# Substitutions in a minibinder against a SnoaL-like domain-containing protein

The target is a SnoaL-like domain-containing protein from Actinomycetota.

Target sequence, possibly a single domain: MSALDAVTAWVGNYRAAWESNDPAAIGNLFTEDAAYFTEPYAKPWLGRDTIAAQWLKRKDTPATTTFQWHPVLVTEELAIVEATTTYTAPEPAIYHNLWLLRLDGSGQARQFTEWWMAEPAAAES

Starting binder sequence: MKRKVEEALDRMLEKRGLTVEEFIEKAFSENEKAKKELLSFLDFLEKFDDLTEKAIQALFKAALRQMRGNIENYEEFMKLLQ

This is the structural model for those sequences.
């Protein structure tokens, strides 16, 4: 399996876990000792169990979102992915994301970092 | 201070006679919040021991692309990174 195939599968599994909020699906994304950085300088969620617990505390409602992504750079050690999440409810919003992803040989993430930014409202003011 | 991310980005801008600090000050002159967000992200990248110069430069370009709505004259600034 190529590095790109592994990243593609992982992102698909991430979206499925996001849509279901199933604790097992969330946990299966990560190695036992994984680190999940939800933004720069945030203290990371350390460990599969902590990650799942924190994800479920902060879960959103995915039924009103669309998700688009593409790889930017994929090496054996690091994948960079650009993503856009569009919310239609409760209020319209667009979020841009950079994902830094380090997978192990099983296809689970040992490190996952998000950097997101809400799209400014260019036409409203 | 010799920081890996800063040096990699300075090298990308070297032929333009700019540091990454100067580039960011100019590109984000109208948006202090976005400037601080980008600087925080770049400082966070310093924690990664195994980022190559190429990866750092790709991440910077990708970050600017994600922030394009926060950069006046975005296309002109991106040309400096070619």
């Amino acid at each position: 399996m190529s590095a790109l195939d592994a990243v593609t599968a992982w992102v698909g599994n991430y979206r499925a876990a996001w849509e279901s909020n199933d604790p097992a699906a969330i946990g299966n994304l990560f190695t036992e000792d994984a680190a999940y950085f939800t933004e720069p300088y945030a203290k990371p969620w350390l460990g599969r169990d902590t990650i799942a617990a924190q994800w479920l505390k902060r879960k959103d409602t995915p039924a009103t979102t669309t998700f688009q992504w593409h790889p930017v750079l994929v090496t054996e050690e690091l994948a960079i992915v650009e993503a856009t999440t569009t919310y239609t409810a409760p209020e319209p919003a667009i979020y841009h994301n950079l994902w830094l992803l380090r997978l192990d040989g099983s296809g689970q993430a040992r490190q996952f970092t998000e950097w997101w930014m809400a799209e400014p409202a260019a036409a409203e003011s | 201070m010799k920081r890996k991310v800063e040096e990699a980005l300075d090298r990308m801008l070297e032929k333009r006679g700019l540091t990454v600090e100067e580039f960011i000050e100019k590109a984000f002159s109208e948006n202090e919040k976005a400037k601080k967000e980008l600087l925080s992200f770049l400082d966070f990248l310093e924690k990664f021991d195994d980022l190559t110069e190429k990866a750092i430069q790709a991440l910077f370009k990708a970050a600017l692309r994600q922030m394009r709505g926060n950069i006046e004259n975005y296309e002109e600034f991106m040309k400096l990174l070619q």

All structures and effects on binding described here are computed predictions, not measurements.

## Design 1: p.Asp43Met

Asp43, in helix 3 of the binder, lies against target Tyr41 and hydrogen-bonds to it. When p.Asp43Met is applied, predicted binding stays about the same.

Methionine gives up the hydrogen bond but still rests on Tyr41, so nonpolar contact may compensate in this setting. The starting sequence remains the baseline, the best design so far, on which each new substitution is made and judged.

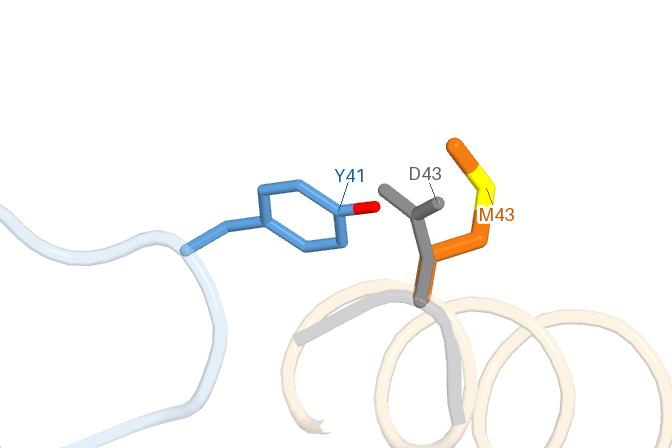
The p.Asp43Met site with target Tyr41, showing the old side chain in gray, the new one in orange and the target in blue. These views use one predicted model apiece and draw its polar contacts as dashes; the text follows the consensus of the predictions, so the two can differ.

## Design 2: p.Phe44Ile

The binder's next residue, Phe44, fits against target Pro40, Tyr41 and Thr113. The prediction for p.Phe44Ile: a worse binder.

The variant cannot be placed reliably on the target, so its contacts are unknown. Isoleucine is also hydrophobic, which suggests that the size or flat shape of the ring matters here. Phe44 stays.

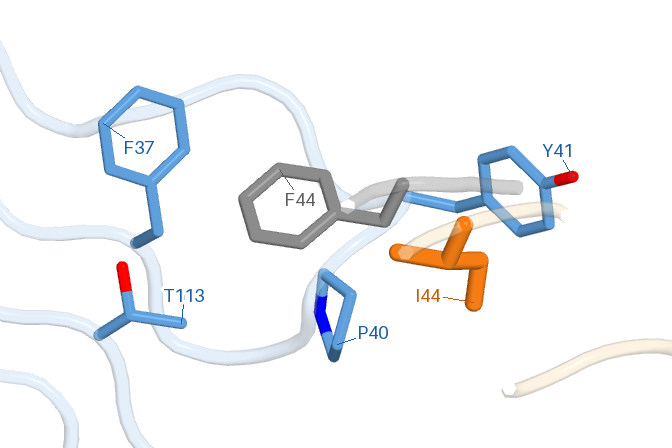
The p.Phe44Ile site with target Phe37, Pro40, Tyr41 and Thr113.

## Design 3: p.Phe41Pro

Binder Phe41, also in helix 3, covers a hydrophobic patch formed by target Leu98, Leu100 and Trp115. Following p.Phe41Pro, predicted affinity decreases relative to the baseline.

No dependable bound arrangement emerges. Proline removes the aromatic ring and lacks the backbone NH that sustains a helix, so lost packing, helix distortion or both could be responsible. The substitution is dropped.

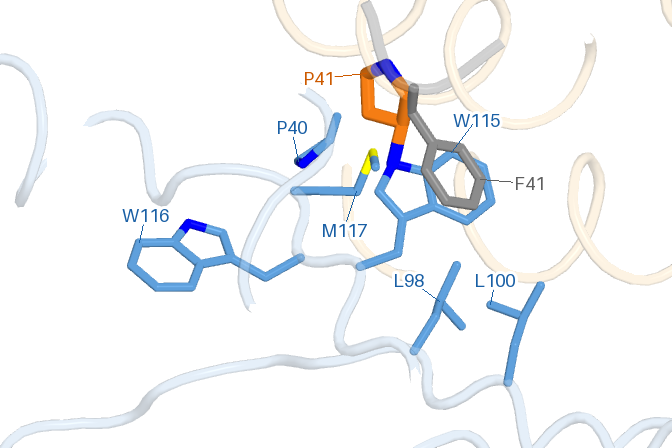
The p.Phe41Pro site with target residues including Leu98, Leu100 and Trp115.

## Design 4: p.Arg65Val

In binder helix 4, Arg65 forms a salt bridge with target Glu82. Variant p.Arg65Val is predicted to be affinity-lowering.

How this variant sits on the target is uncertain. Valine is short and uncharged, making loss of the charge pair a likely cause, though its low helix propensity may contribute. Arg65 is retained.

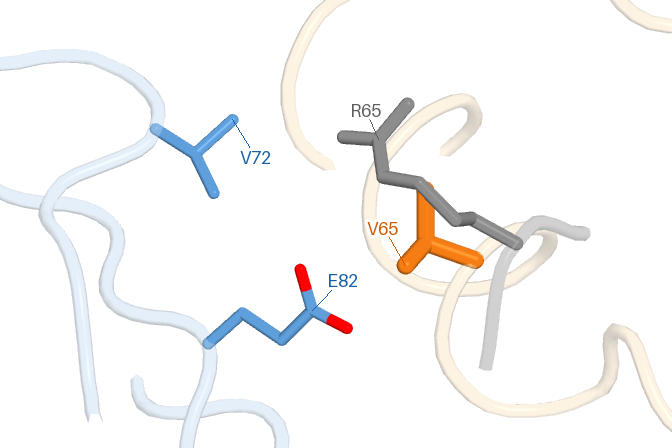
The p.Arg65Val site with target Val72 and Glu82.

## Design 5: p.Leu59Lys

Leu59, in the same binder helix, nestles against target Ile80 and Leu100. Following p.Leu59Lys, the binder is expected to hold the target far less tightly.

The modelled placement is too uncertain to assign contacts. Burying a charge between two aliphatic side chains would probably strip it of water without offering a partner in return. The baseline keeps its leucine.

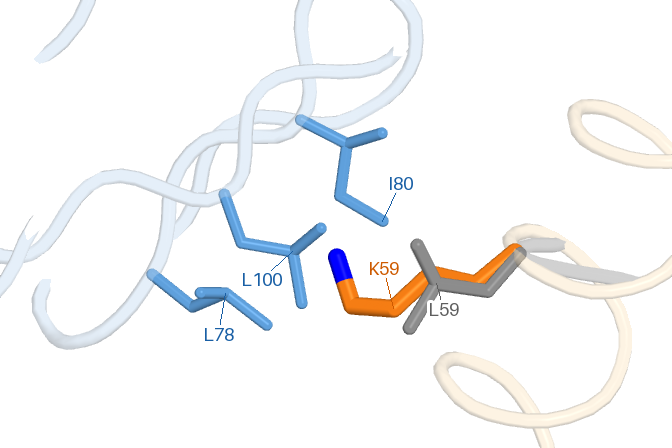
The p.Leu59Lys variant laid onto the baseline's pose, with target Leu78, Ile80 and Leu100.

## Design 6: p.Ala62Ile

Binder Ala62 points from helix 4 toward target Val72 and Leu98, touching both. When p.Ala62Ile is applied, computed binding strength is essentially unchanged.

Isoleucine keeps both contacts and reaches target Glu82. Nearby, binder Leu59 gains contact with target Leu98, while binder Gln66 loses that contact and its hydrogen bond to target His96. The gains and losses may cancel, and Ala62 stays.

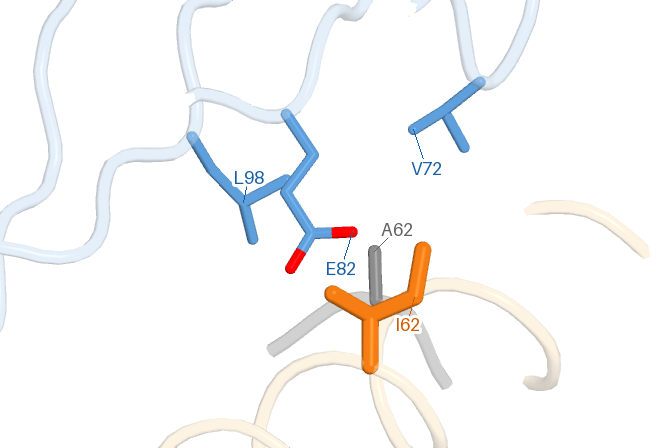
The p.Ala62Ile site with target Val72, Glu82 and Leu98.

## Design 7: p.Asn70Tyr

Asn70, in the binder loop after helix 4, leans on target Pro120. The prediction for p.Asn70Tyr: a better binder.

Tyrosine preserves that contact and adds a hydrogen bond to the backbone of target Ala118. Aromatic rings pack well against proline, and the added bond plausibly anchors the loop. Binder Leu59 and Gln66 change contacts just as in Design 6, where no benefit results, which points to the tyrosine itself. This design becomes the baseline.

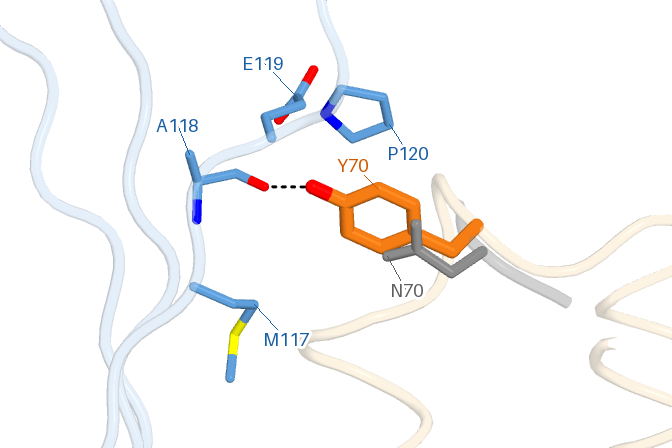
The p.Asn70Tyr site with target Met117, Ala118, Glu119 and Pro120.

## Design 8: p.Glu37Lys

In the new baseline, Glu37 of binder helix 3 only grazes target Trp115. Following p.Glu37Lys, predicted affinity increases.

Lysine forms a salt bridge with target Glu39, lies along Trp115 and Met117, and hydrogen-bonds to the backbone of Trp116. A hydrocarbon stem with a positive tip appears well suited to this nonpolar surface beside an acidic residue.

Elsewhere, binder Asp43 and Phe44 gain backbone hydrogen bonds to target Tyr41. Phe44 also exchanges packing against target Phe37 for Tyr41, and binder Leu59 loses touch with target Leu98 and Leu100. Lys37 joins Tyr70 in the baseline.

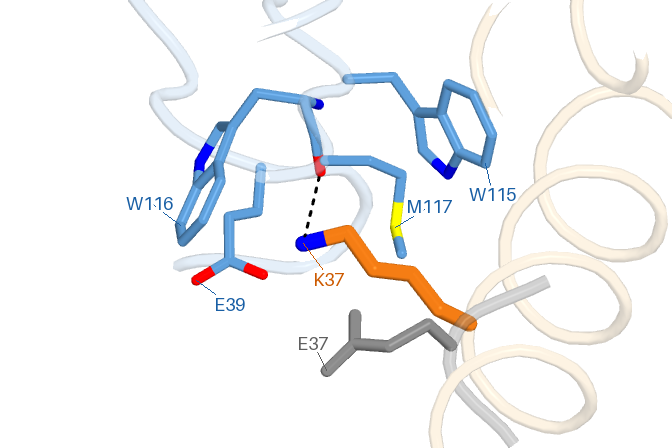
The p.Glu37Lys site with target Glu39, Trp115, Trp116 and Met117.

## Design 9: p.Lys47Phe

Binder Lys47, at the end of helix 3, rests on target Tyr41. Variant p.Lys47Phe is modelled as affinity-preserving.

Although two aromatic rings can stack, the phenylalanine hardly meets Tyr41. Losing most of this contact at no evident cost suggests that position 47 contributes little. The baseline is unchanged.

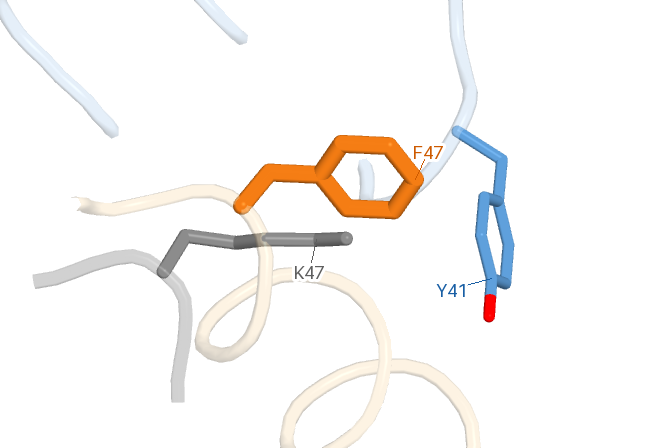
The p.Lys47Phe site with target Tyr41.

## Design 10: p.Lys37Val

Binder Lys37 pairs with target Glu39, contacts Trp115 and Met117, and bonds to the Trp116 backbone. Following p.Lys37Val, the binder is predicted to bind less tightly.

Of those partners, valine keeps only Trp115. Binder Phe44 shifts from target Tyr41 back to target Phe37, binder Leu59 regains target Leu100, and binder Gln66 loses target Leu98. A short nonpolar side chain apparently cannot replace lysine's reach and amino group, so Lys37 stays.

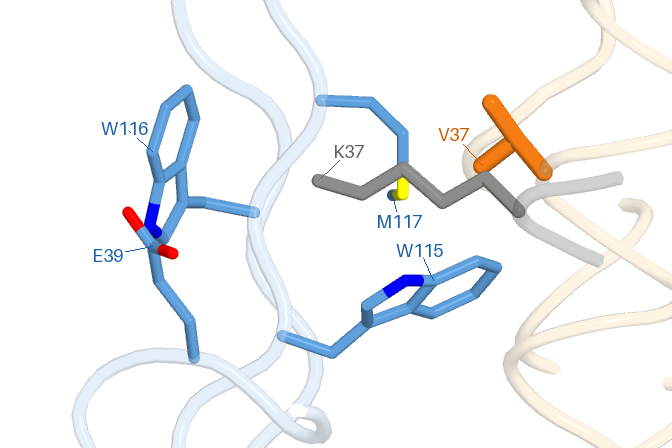
The p.Lys37Val site with target Glu39, Trp115, Trp116 and Met117.

## Design 11: p.Phe44Lys

Binder Phe44 now contacts target Pro40, Tyr41 and Thr113, with a backbone hydrogen bond to Tyr41. When p.Phe44Lys is applied, binding is expected to weaken greatly.

Lysine touches only Pro40. Binder Lys37 also loses its salt bridge and binder Asp43 its backbone bond to target Tyr41, although binder Leu59 recovers target Leu100. Together with the isoleucine result, this suggests a site that prefers a broad ring and tolerates positive charge poorly. Phe44 is retained.

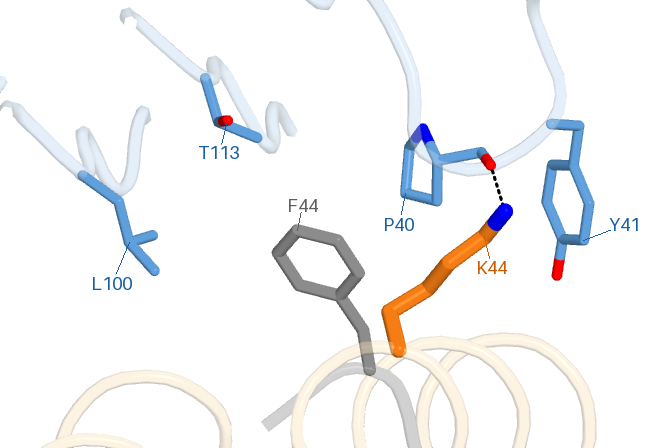
The p.Phe44Lys site with target Pro40, Tyr41, Leu100 and Thr113.

## Design 12: p.Ala58Met

Ala58, in binder helix 4, makes only glancing contact with target Val72. The prediction for p.Ala58Met: no appreciable change in binding.

Methionine does settle against Val72, but the added contact may only repay the cost of ordering a flexible side chain. It is not carried forward.

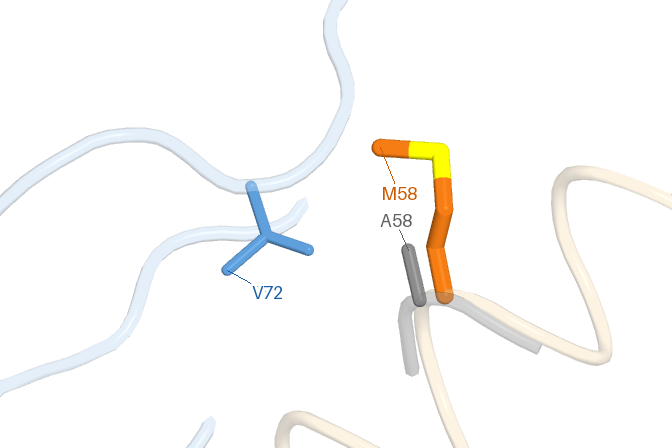
The p.Ala58Met site with target Val72.

## Design 13: p.Gln66Ile

Gln66, in binder helix 4, hydrogen-bonds to target Glu82 and lies against Glu82, His96, Asn97 and Leu98. Following p.Gln66Ile, predicted affinity increases greatly over the baseline.

Isoleucine gives up the hydrogen bond and Leu98, keeps the other packing, and reaches target Trp115 and Met117. Binder Arg65 now also packs against target Glu82, while binder Lys37 loses its salt bridge to target Glu39.

A buried amide must trade hydrogen bonds with water for bonds with protein, often for little profit. Covering Trp115 and Met117 with a nonpolar side chain is probably worth more here. Ile66 enters the baseline.

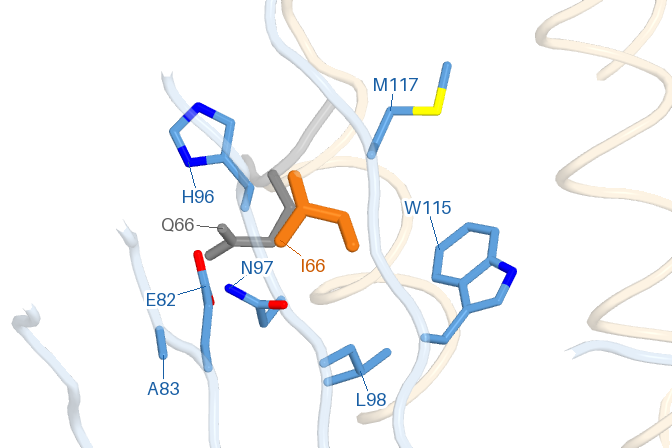
The p.Gln66Ile site with target residues including Glu82, His96, Asn97, Trp115 and Met117.

## Design 14: p.Arg68Thr

Binder Arg68, in the loop after helix 4, just brushes target His96. Variant p.Arg68Thr is computed to be affinity-lowering.

Threonine has no consistent partner on the target, and binder Ala58 gains contact with target Leu73. These contacts do not explain the decline. Arg68 stays.

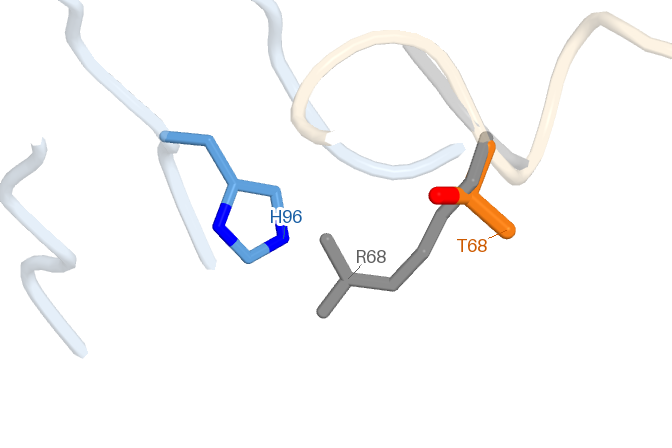
The p.Arg68Thr site with target His96.

## Design 15: p.Asp43Met

Binder Asp43 still touches and hydrogen-bonds to target Tyr41, but the baseline now carries Lys37, Ile66 and Tyr70. Following p.Asp43Met, this binder is expected to bind far less tightly.

Methionine remains against Tyr41, with a backbone hydrogen bond replacing the side-chain one. That modest difference does not readily explain so large a loss. Since the same substitution is neutral in Design 1, its effect appears to depend on the rest of the binder. Asp43 is kept.

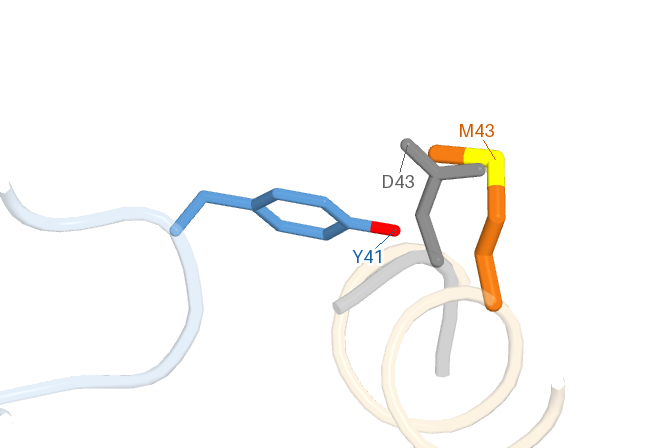
The p.Asp43Met site with target Tyr41.

## Design 16: p.Met67Trp

Met67, at the end of binder helix 4, sits against target Trp115 and Met117. When p.Met67Trp is applied, predicted binding weakens sharply.

Tryptophan touches the same residues, so the partners alone offer no explanation. Its rigid, bulky ring may fit poorly where methionine can bend into place. The substitution is dropped.

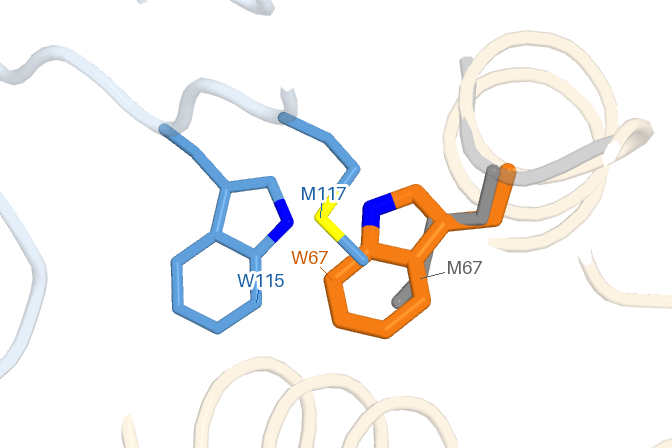
The p.Met67Trp site with target Trp115 and Met117.

## Design 17: p.Tyr70Leu

Binder loop residue Tyr70 spans target Met117, Ala118 and Pro120 and hydrogen-bonds to the Ala118 backbone. The prediction for p.Tyr70Leu: a worse binder.

Leucine keeps Met117 and Pro120 but loses both interactions with Ala118. Asparagine also lacks that hydrogen bond, so tyrosine's advantage probably lies in combining a ring with a hydroxyl that reaches the backbone. Tyr70 stays.

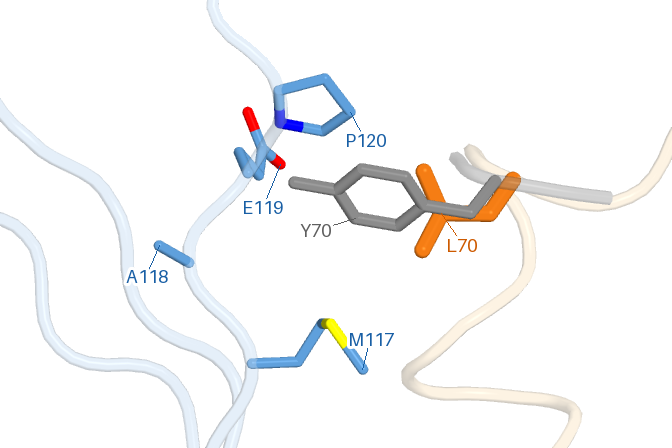
The p.Tyr70Leu site with target Met117, Ala118, Glu119 and Pro120.

## The resulting binder

The best overall is Design 13, which combines p.Glu37Lys, p.Gln66Ile and p.Asn70Tyr. It is predicted to bind far better than the starting sequence, and its interface is modelled with confidence.

Final binder sequence: MKRKVEEALDRMLEKRGLTVEEFIEKAFSENEKAKKKLLSFLDFLEKFDDLTEKAIQALFKAALRIMRGYIENYEEFMKLLQ

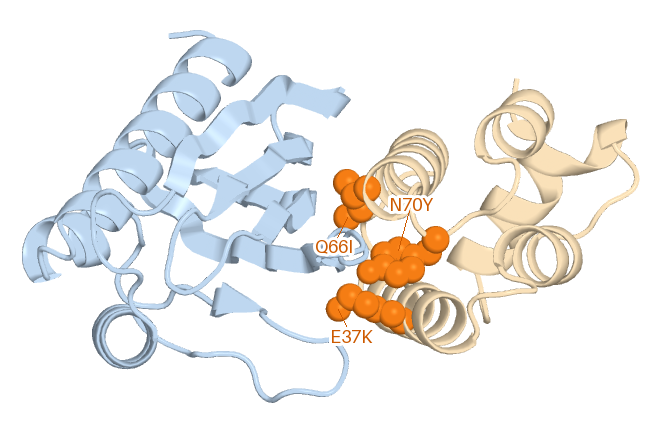
The whole final complex, with the target in pale blue, the binder in pale orange and the side chains from p.Glu37Lys, p.Gln66Ile and p.Asn70Tyr as orange spheres.

## What this target wants from a binder

The predictions favor hydrophobic side chains over the target's strands, especially at Ile80, Leu98, Leu100, Trp115 and Met117. The binder supplies these through aromatic Phe41, aliphatic Leu59 and Ile66, and flexible Met67. A second ring, binder Phe44, is preferred against target Phe37, Pro40 and Thr113.

Around this core, they favor polar groups that reach specific partners. Binder Arg65 pairs with target Glu82, and binder Asp43 hydrogen-bonds to target Tyr41. Binder Lys37 and Tyr70 combine packing with hydrogen bonds to the target backbone at Trp116 and Ala118, respectively. Arginine is also preferred to threonine at binder position 68, for unclear reasons.

Larger nonpolar side chains at binder positions 47, 58 and 62 bring no predicted gain. The predictions argue against lysine at 44 or 59, isoleucine at 44, proline at 41, tryptophan at 67, and shorter nonpolar residues at 37, 65 or 70. They also caution against assuming that a tolerated substitution, such as methionine at 43, stays harmless once the rest of the interface changes.